Biochemist: What surface of the target does the binder cover?

Structural biologist: A patch of helices and a neighbouring strand on a GNAT acetyltransferase domain protein from Halanaerobium, mixing aromatic and aliphatic side chains with charged ones. The binder is a nanobody. All structures and changes in binding here are computed, not measured.

Biochemist: These are the sequences, each numbered sequentially, with no antibody numbering scheme.

Target: MKYQGKGLATEAVTAVLNYLFFDLNKHRVTASVDPDNLKSINLLERLGMRKEAHFKKSVFINGKWKDDIIYAVLKEEWI

Starting nanobody: QVKLQQSGGGLVQPGGSLRLSCAASESNFSKYKLGWYRQAPGNQRELVATINRVGFEYYADSVKGRFTISRDNAKNTVYLQMNNLEPGDTAVYYCNLLRRPSPDERLDYWGQGTQVTVSS

The predicted pose of the binder on its target:
């Protein structure tokens, strides 16, 4: 698998997806992202993952309730 | 309106090679998952190879090691290099461009088909 000019984060997440889909034979992968984490959101969208949900104040971190955005990709979308 | 133009098919002897091309009129070509499918008479269309937008290649078991898919985003073109061809590879080959801009939107375009015939 070659990612010339793509950056290390793209390469790493691609390897994880390939492991989950082909070695562990999963049919679906999800990722949970803070709405303020624009770098992660941009990466997931560049990889072709879809936003499936935006949960309002659903996680408690450092004494406050925060939102959670769920991205997903199916094996059939990946291949 | 994405227009796909396929080329590169034909008649070849067993053991030979062909390279299929599919050129697209599409400014968002790099955002598409690209694929090659084939259909022999009396059979359902089957996946041959895909290459996703980050370059991950996937191959049907029947063609692994013999076929190579590639993409050239600068030329809006997807290729299928077919080596060591067998009579069982005889089919009409179709390129496919698939993109999902949003959860409710699917852009799915197919080339016109290119005949590949491997004769003994």
């Amino acid at each position: 698998m070659k990612y010339q000019g793509k950056g290390l984060a793209t390469e790493a997440v691609t390897a994880v997806l390939n492991y989950l889909f082909f070695d562990l034979n999963k049919h679906r992968v999800t990722a949970s992202v803070d709405p303020d984490n624009l770098k992660s959101i941009n990466l997931l969208e560049r990889l072709g993952m879809r936003k499936e949900a935006h949960f309002k104040k659903s996680v408690f971190i450092n004494g406050k309730w925060k939102d959670d955005i769920i991205y997903a990709v199916l094996k059939e979308e990946w291949i | 309106q994405v227009k796909l133009q396929q080329s590169g098919g034909g008649l070849v002897q067993p053991g030979g090679s062909l390279r299929l091309s599919c050129a697209a009129s599409e400014s968002n070509f790099s955002k598409y998952k690209l694929g090659w499918y084939r259909q022999a008479p009396g059979n359902q269309r089957e996946l041959v190879a895909t290459i996703n937008r980050v370059g991950f290649e996937y191959y049907a078991d029947s063609v692994k090691g013999r076929f190579t898919i590639s993409r050239d985003n600068a030329k809006n073109t997807v290729y299928l290099q077919m080596n060591n061809l067998e009579p069982g590879d005889t089919a009409v080959y179709y390129c496919n461009l698939l993109r999902r801009p949003s959860p409710d939107e699917r852009l799915d375009y197919w080339g016109q088909g290119t005949q590949v015939t491997v004769s003994s």

Each step edits the template, the best design so far. What happens with phenylalanine in place of Lys33 in CDR1 and tryptophan in place of Asn52 in CDR2?

Structural biologist: The pair is predicted to bind more weakly. In the template, Lys33 hydrogen-bonds to the backbone of target Glu76 and Ile79, and Asn52 to that of target Trp78. The variant has no reliable pose, but bulky rings plausibly suit this exposed backbone poorly.

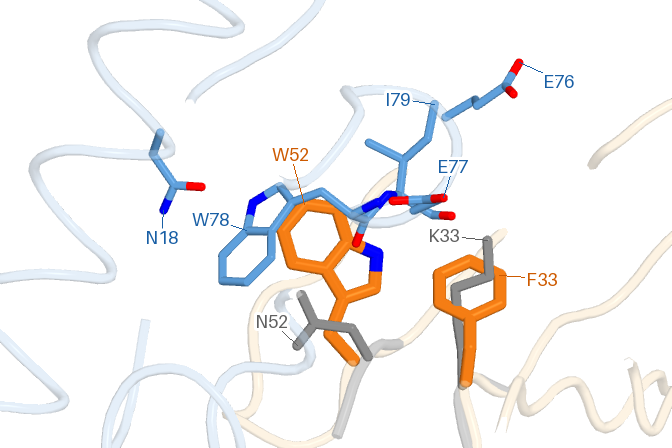
Phe33 and Trp52 near target Glu76, Trp78 and Ile79, laid onto the earlier pose, with old side chains gray, new ones orange and the target blue. Here and below, any dashes link polar atoms that lie close in one sampled model; the text counts only contacts that most of the models share.

Biochemist: And lysine in place of Arg53, in CDR2?

Structural biologist: Predicted binding is weaker. Arg53 hydrogen-bonds to the backbone of target Arg46 and rests against Arg46 and Leu47. The lysine variant cannot be placed with confidence, so positive charge alone is apparently not enough.

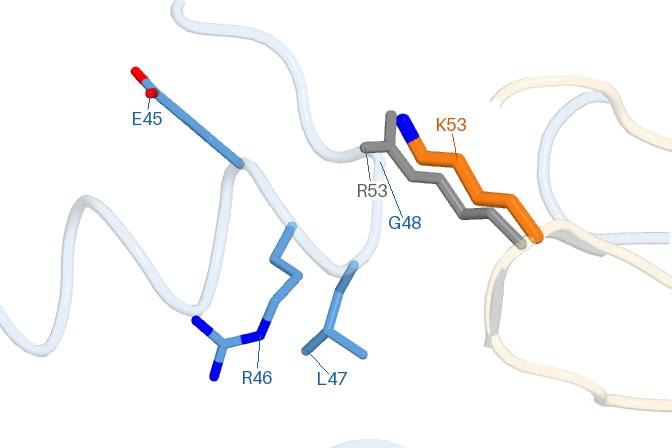
Lysine in place of Arg53, beside target Arg46 and Leu47.

Biochemist: What about tyrosine in place of Arg53, leucine in place of Val54, serine in place of Phe56 and valine in place of Tyr58?

Structural biologist: This version is expected to bind more weakly. The template's Val54, Phe56 and Tyr58 together cover target Phe22, Leu47, Trp78 and Ile79. Removing two rings probably strips that hydrophobic cover, though the pose is uncertain and no single edit can be blamed.

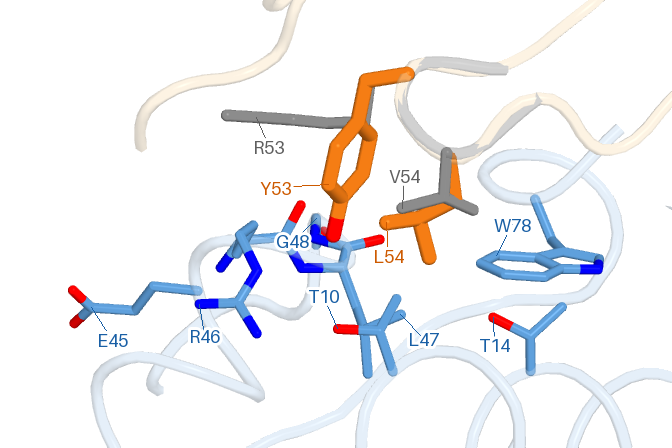
Tyr53 and Leu54 laid onto the earlier pose, near target Arg46, Leu47 and Trp78.

Biochemist: In CDR3, what of aspartate in place of Glu105 and asparagine in place of Asp108?

Structural biologist: Predicted binding is essentially unchanged. Neither position keeps a steady contact with the target, before or after.

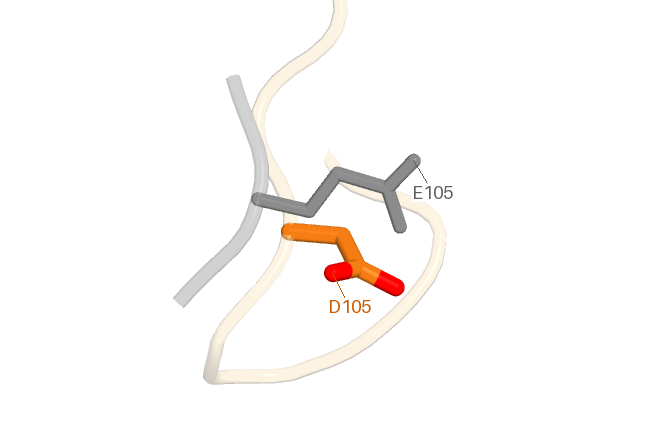
Aspartate in place of Glu105, with no target residue close enough to draw.

Biochemist: The next step has tyrosine in place of Lys33, phenylalanine in place of Thr50, leucine in place of Val54 and glutamine in place of Pro103.

Structural biologist: It is predicted to bind more weakly. In the template, Lys33 and Thr50 both lie against target Ile79, Val54 meets Leu47 and Trp78, and Pro103 grazes Lys51. Larger side chains may crowd the site, but no dependable pose shows it.

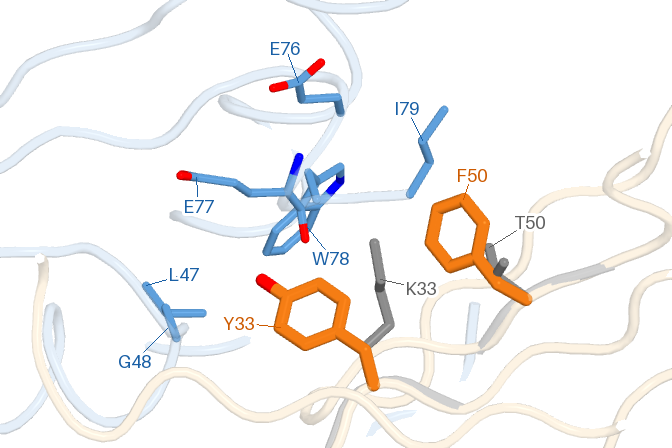
Tyr33 and Phe50 laid onto the earlier pose, near target Glu76, Trp78 and Ile79.

Biochemist: How about leucine in place of Gly55 in CDR2, with alanine in place of Pro103?

Structural biologist: That design is predicted to bind more tightly and becomes the template. Neither new residue steadily touches the target. Elsewhere, Val54 gains contact with target Thr10 and Arg46, Lys33 switches a backbone hydrogen bond from target Glu76 to Glu77, and Asn52 and Arg53 lose theirs. The loops may settle differently, but the contacts do not clearly explain the gain.

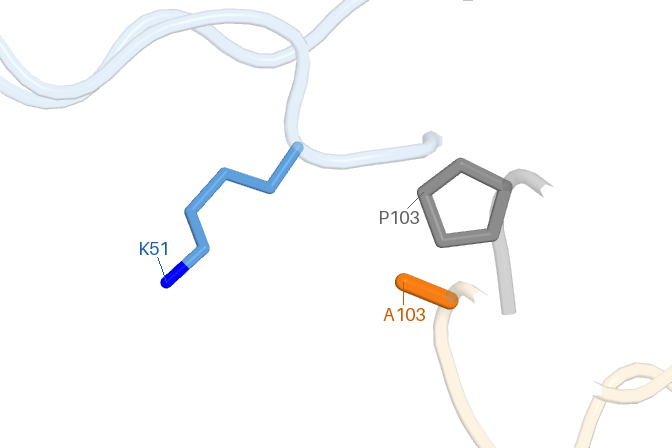
Alanine in place of Pro103, near target Lys51.

Biochemist: Then alanine in place of Leu34, glycine in place of Leu55, proline in place of Ala103 and asparagine in place of Asp108?

Structural biologist: The prediction is for weaker binding. None of the four holds a target contact, so the effect is presumably indirect. Asn52 and Arg53 regain their hydrogen bonds, while Lys33 loses its bond to target Glu77 and Val54 leaves target Arg46. More hydrogen bonds need not make a better design.

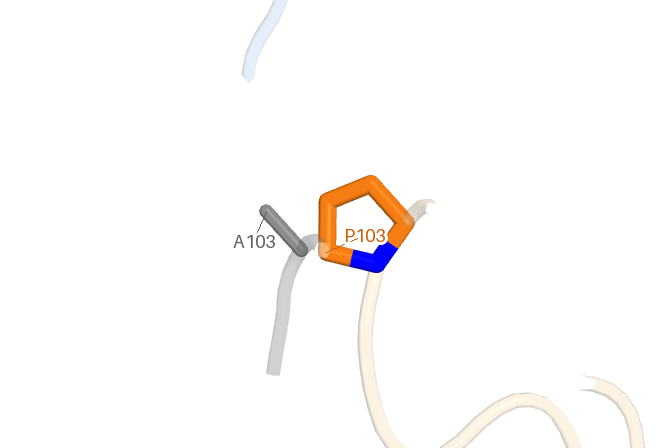
Proline in place of Ala103, with no target residue in drawing range.

Biochemist: What do tyrosine in place of Arg53 and methionine in place of Tyr58 do?

Structural biologist: They are predicted to make binding much weaker. The template's Arg53 leans on target Arg46, and Tyr58 on target Phe22 and Ile79. The variant's pose is unresolved; either a rigid ring at 53 or a missing ring at 58 could be responsible.

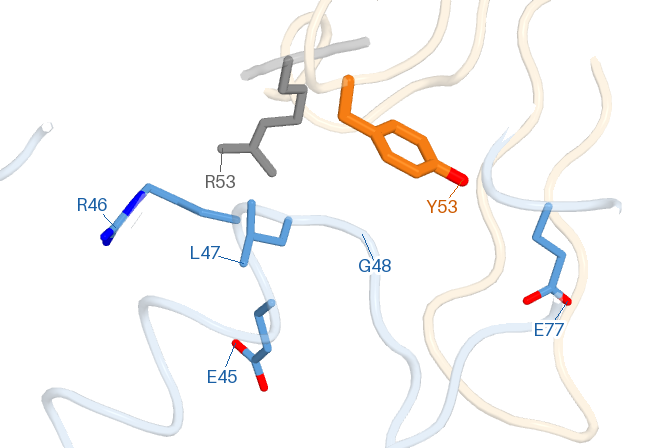
Tyrosine in place of Arg53, near target Arg46 and Leu47.

Biochemist: And valine in place of Arg100, in CDR3?

Structural biologist: The nanobody is predicted to bind more tightly, and this edit is carried forward. Arg100 had no steady partner, whereas valine nestles against target Arg50 and Glu77. A small neutral group can probably sit against those side chains without being repelled by Arg50. Lys33 also returns to the backbone of target Glu76, and Asn52 to that of Trp78.

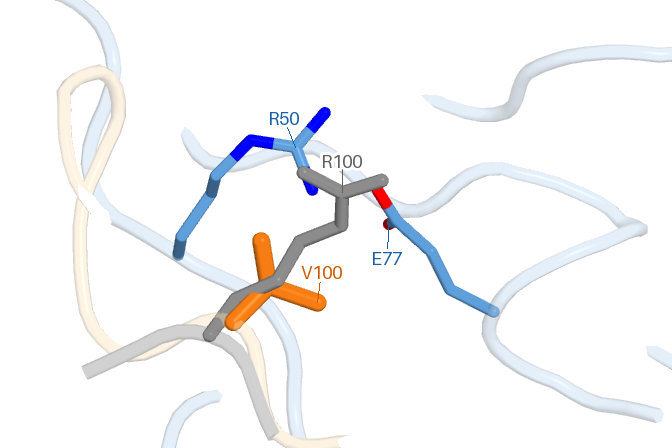
Valine in place of Arg100 by target Arg50 and Glu77, with the old binder laid onto the new pose.

Biochemist: What about phenylalanine in place of Tyr58?

Structural biologist: It is expected to bind about as tightly, so the template keeps tyrosine. Both rings contact target Phe22 and Ile79, suggesting that the hydroxyl is dispensable.

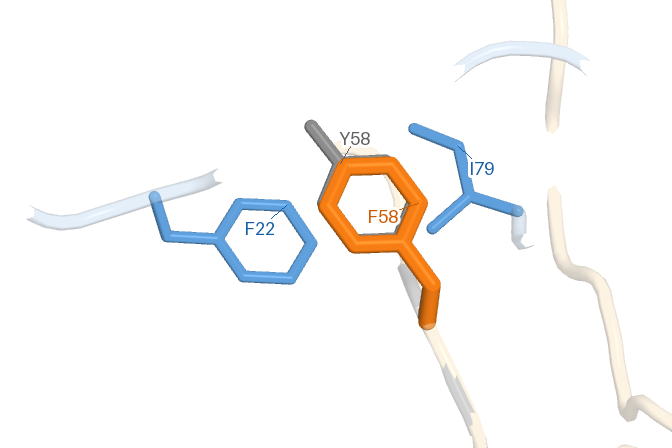
Phenylalanine in place of Tyr58, beside target Phe22 and Ile79.

Biochemist: Now glycine in place of Leu55, arginine in place of Val100, aspartate in place of Ser102 and proline in place of Ala103?

Structural biologist: Predicted binding is far weaker. Arg100 forms a salt bridge with target Glu77 but gives up valine's contact with Arg50. Position 103 slips off target Glu52, and the binder's Leu98 off Glu77. CDR3 seems less well seated, although the four edits cannot be separated.

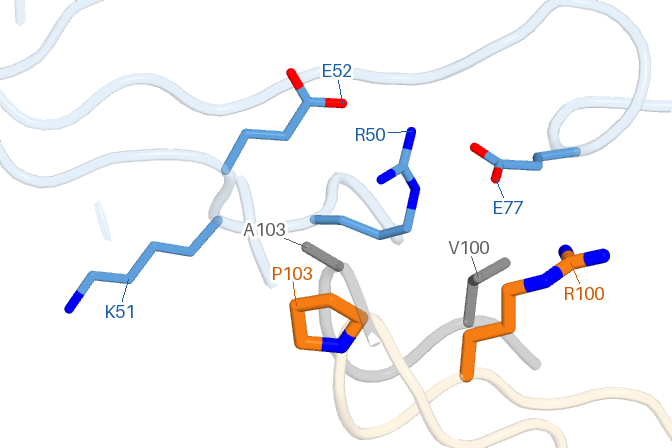
Arg100 and Pro103 with target Arg50, Lys51, Glu52 and Glu77.

Biochemist: And proline in place of Ala103 alone?

Structural biologist: Predicted binding stays about level, and alanine remains. Either residue rests on target Glu52. That hints that position 55 mattered more when the two changed together, though it is never edited alone.

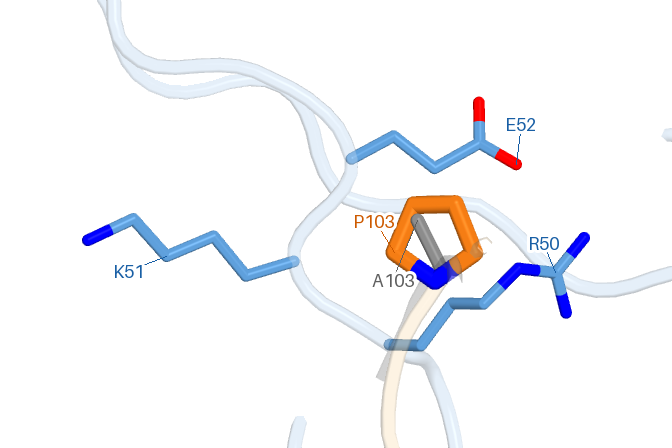
Proline in place of Ala103, near target Lys51 and Glu52.

Biochemist: What does lysine in place of Val100 give?

Structural biologist: A design predicted to bind much more weakly. Lysine makes a salt bridge with target Glu77 but brings its positive charge close to target Arg50, and Asn52 loses its hydrogen bond to target Trp78. Repulsion and lost packing probably outweigh the bridge, consistent with valine also outdoing arginine here.

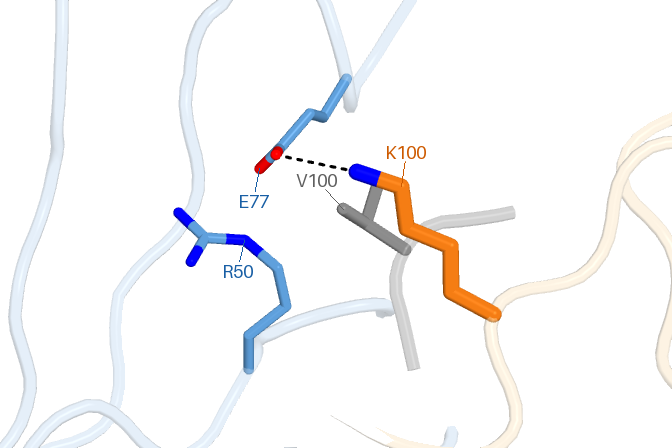
Lysine in place of Val100, near target Arg50 and Glu77.

Biochemist: Consider serine in place of Arg53, phenylalanine in place of Tyr58, tryptophan in place of Arg99 and proline in place of Ala103.

Structural biologist: Together they are predicted to bind more tightly, and all four enter the template. Ser53 keeps the backbone hydrogen bond to target Arg46 without bringing a positive charge near it, and Phe56 gains contact with target Ile79. Phe58 and Pro103 preserve their contacts and each made little difference alone. That points to Ser53 or Trp99, but neither is isolated, and Trp99 has no steady target contact.

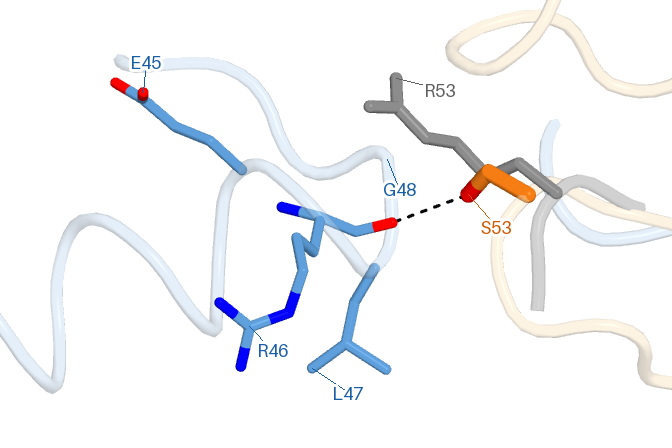
Serine in place of Arg53, beside target Arg46 and Leu47.

Biochemist: What of arginine in place of Lys33, glutamine in place of Ser53, serine in place of Phe56 and asparagine in place of Pro103?

Structural biologist: Weaker binding is predicted. Arg33 keeps lysine's hydrogen bonds, and Asn103 adds one to the backbone of target Glu52, but Gln53 loses the bond to target Arg46. Ser56 bonds to target Asn18, whereas phenylalanine covered Asn18, Phe22, Trp78 and Ile79. Losing that cover is a plausible cost, though unproven among four edits.

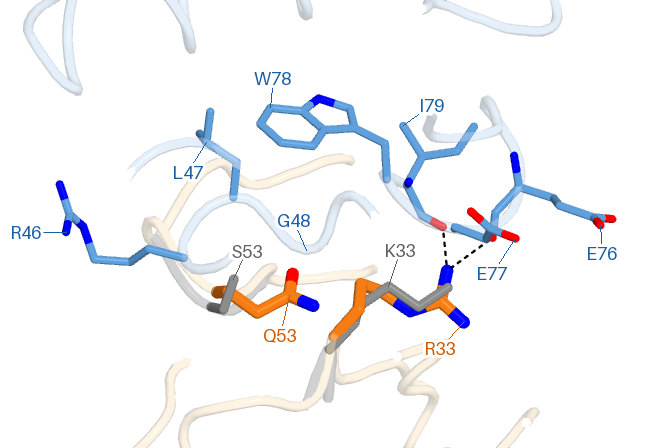
Arg33 and Gln53 with target Arg46, Glu76, Trp78 and Ile79.

Biochemist: And tyrosine in place of Pro101, in CDR3?

Structural biologist: That variant is predicted to bind far more weakly. Proline only brushes target Arg50, and tyrosine only brushes Arg50 and Lys51. Yet the binder's Leu98 loses target Glu77, and Phe56 loses Ile79. Proline's rigidity may hold the loop in a useful shape.

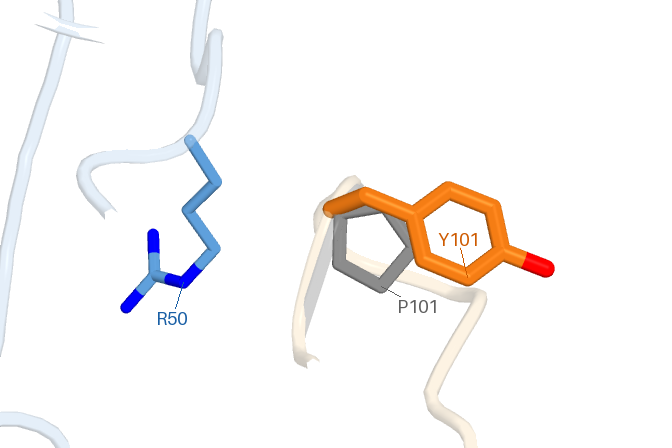
Tyrosine in place of Pro101, near target Arg50.

Biochemist: Which design is best overall?

Structural biologist: The one carrying Ser53, Leu55, Phe58, Trp99 and Val100, with position 103 back to proline. It is predicted to bind far more tightly than the start, with a confidently modelled interface.

Final nanobody: QVKLQQSGGGLVQPGGSLRLSCAASESNFSKYKLGWYRQAPGNQRELVATINSVLFEFYADSVKGRFTISRDNAKNTVYLQMNNLEPGDTAVYYCNLLWVPSPDERLDYWGQGTQVTVSS

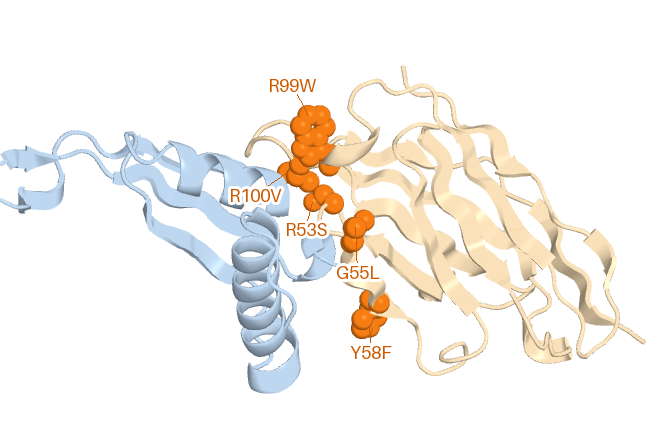
The final complex, target pale blue and binder pale orange, with side chains that differ from the start as orange spheres.

Biochemist: So what does this target want from a binder?

Structural biologist: The predictions favor hydrophobic cover over target Phe22, Leu47, Trp78 and Ile79, supplied by the binder's Val54, Phe56 and a ring at 58, with Thr50 alongside. They favor polar side chains that reach the target's backbone: Lys33 to Glu76 and Ile79, Asn52 to Trp78, and Ser53 to Arg46. In CDR3, they favor a small neutral residue at 100 against target Arg50 and Glu77, supported by Leu98 and Pro101, with proline or alanine at 103 on target Glu52. Leu55 and Trp99 accompany gains that direct contacts do not explain.

The clearest things to avoid are positive charge at 100, even with a salt bridge on offer, lysine at 53 and tyrosine at 101. On the less certain evidence of combined edits, the predictions also disfavor bulky rings at 33, 50, 52 and 53, and removing the rings at 56 and 58.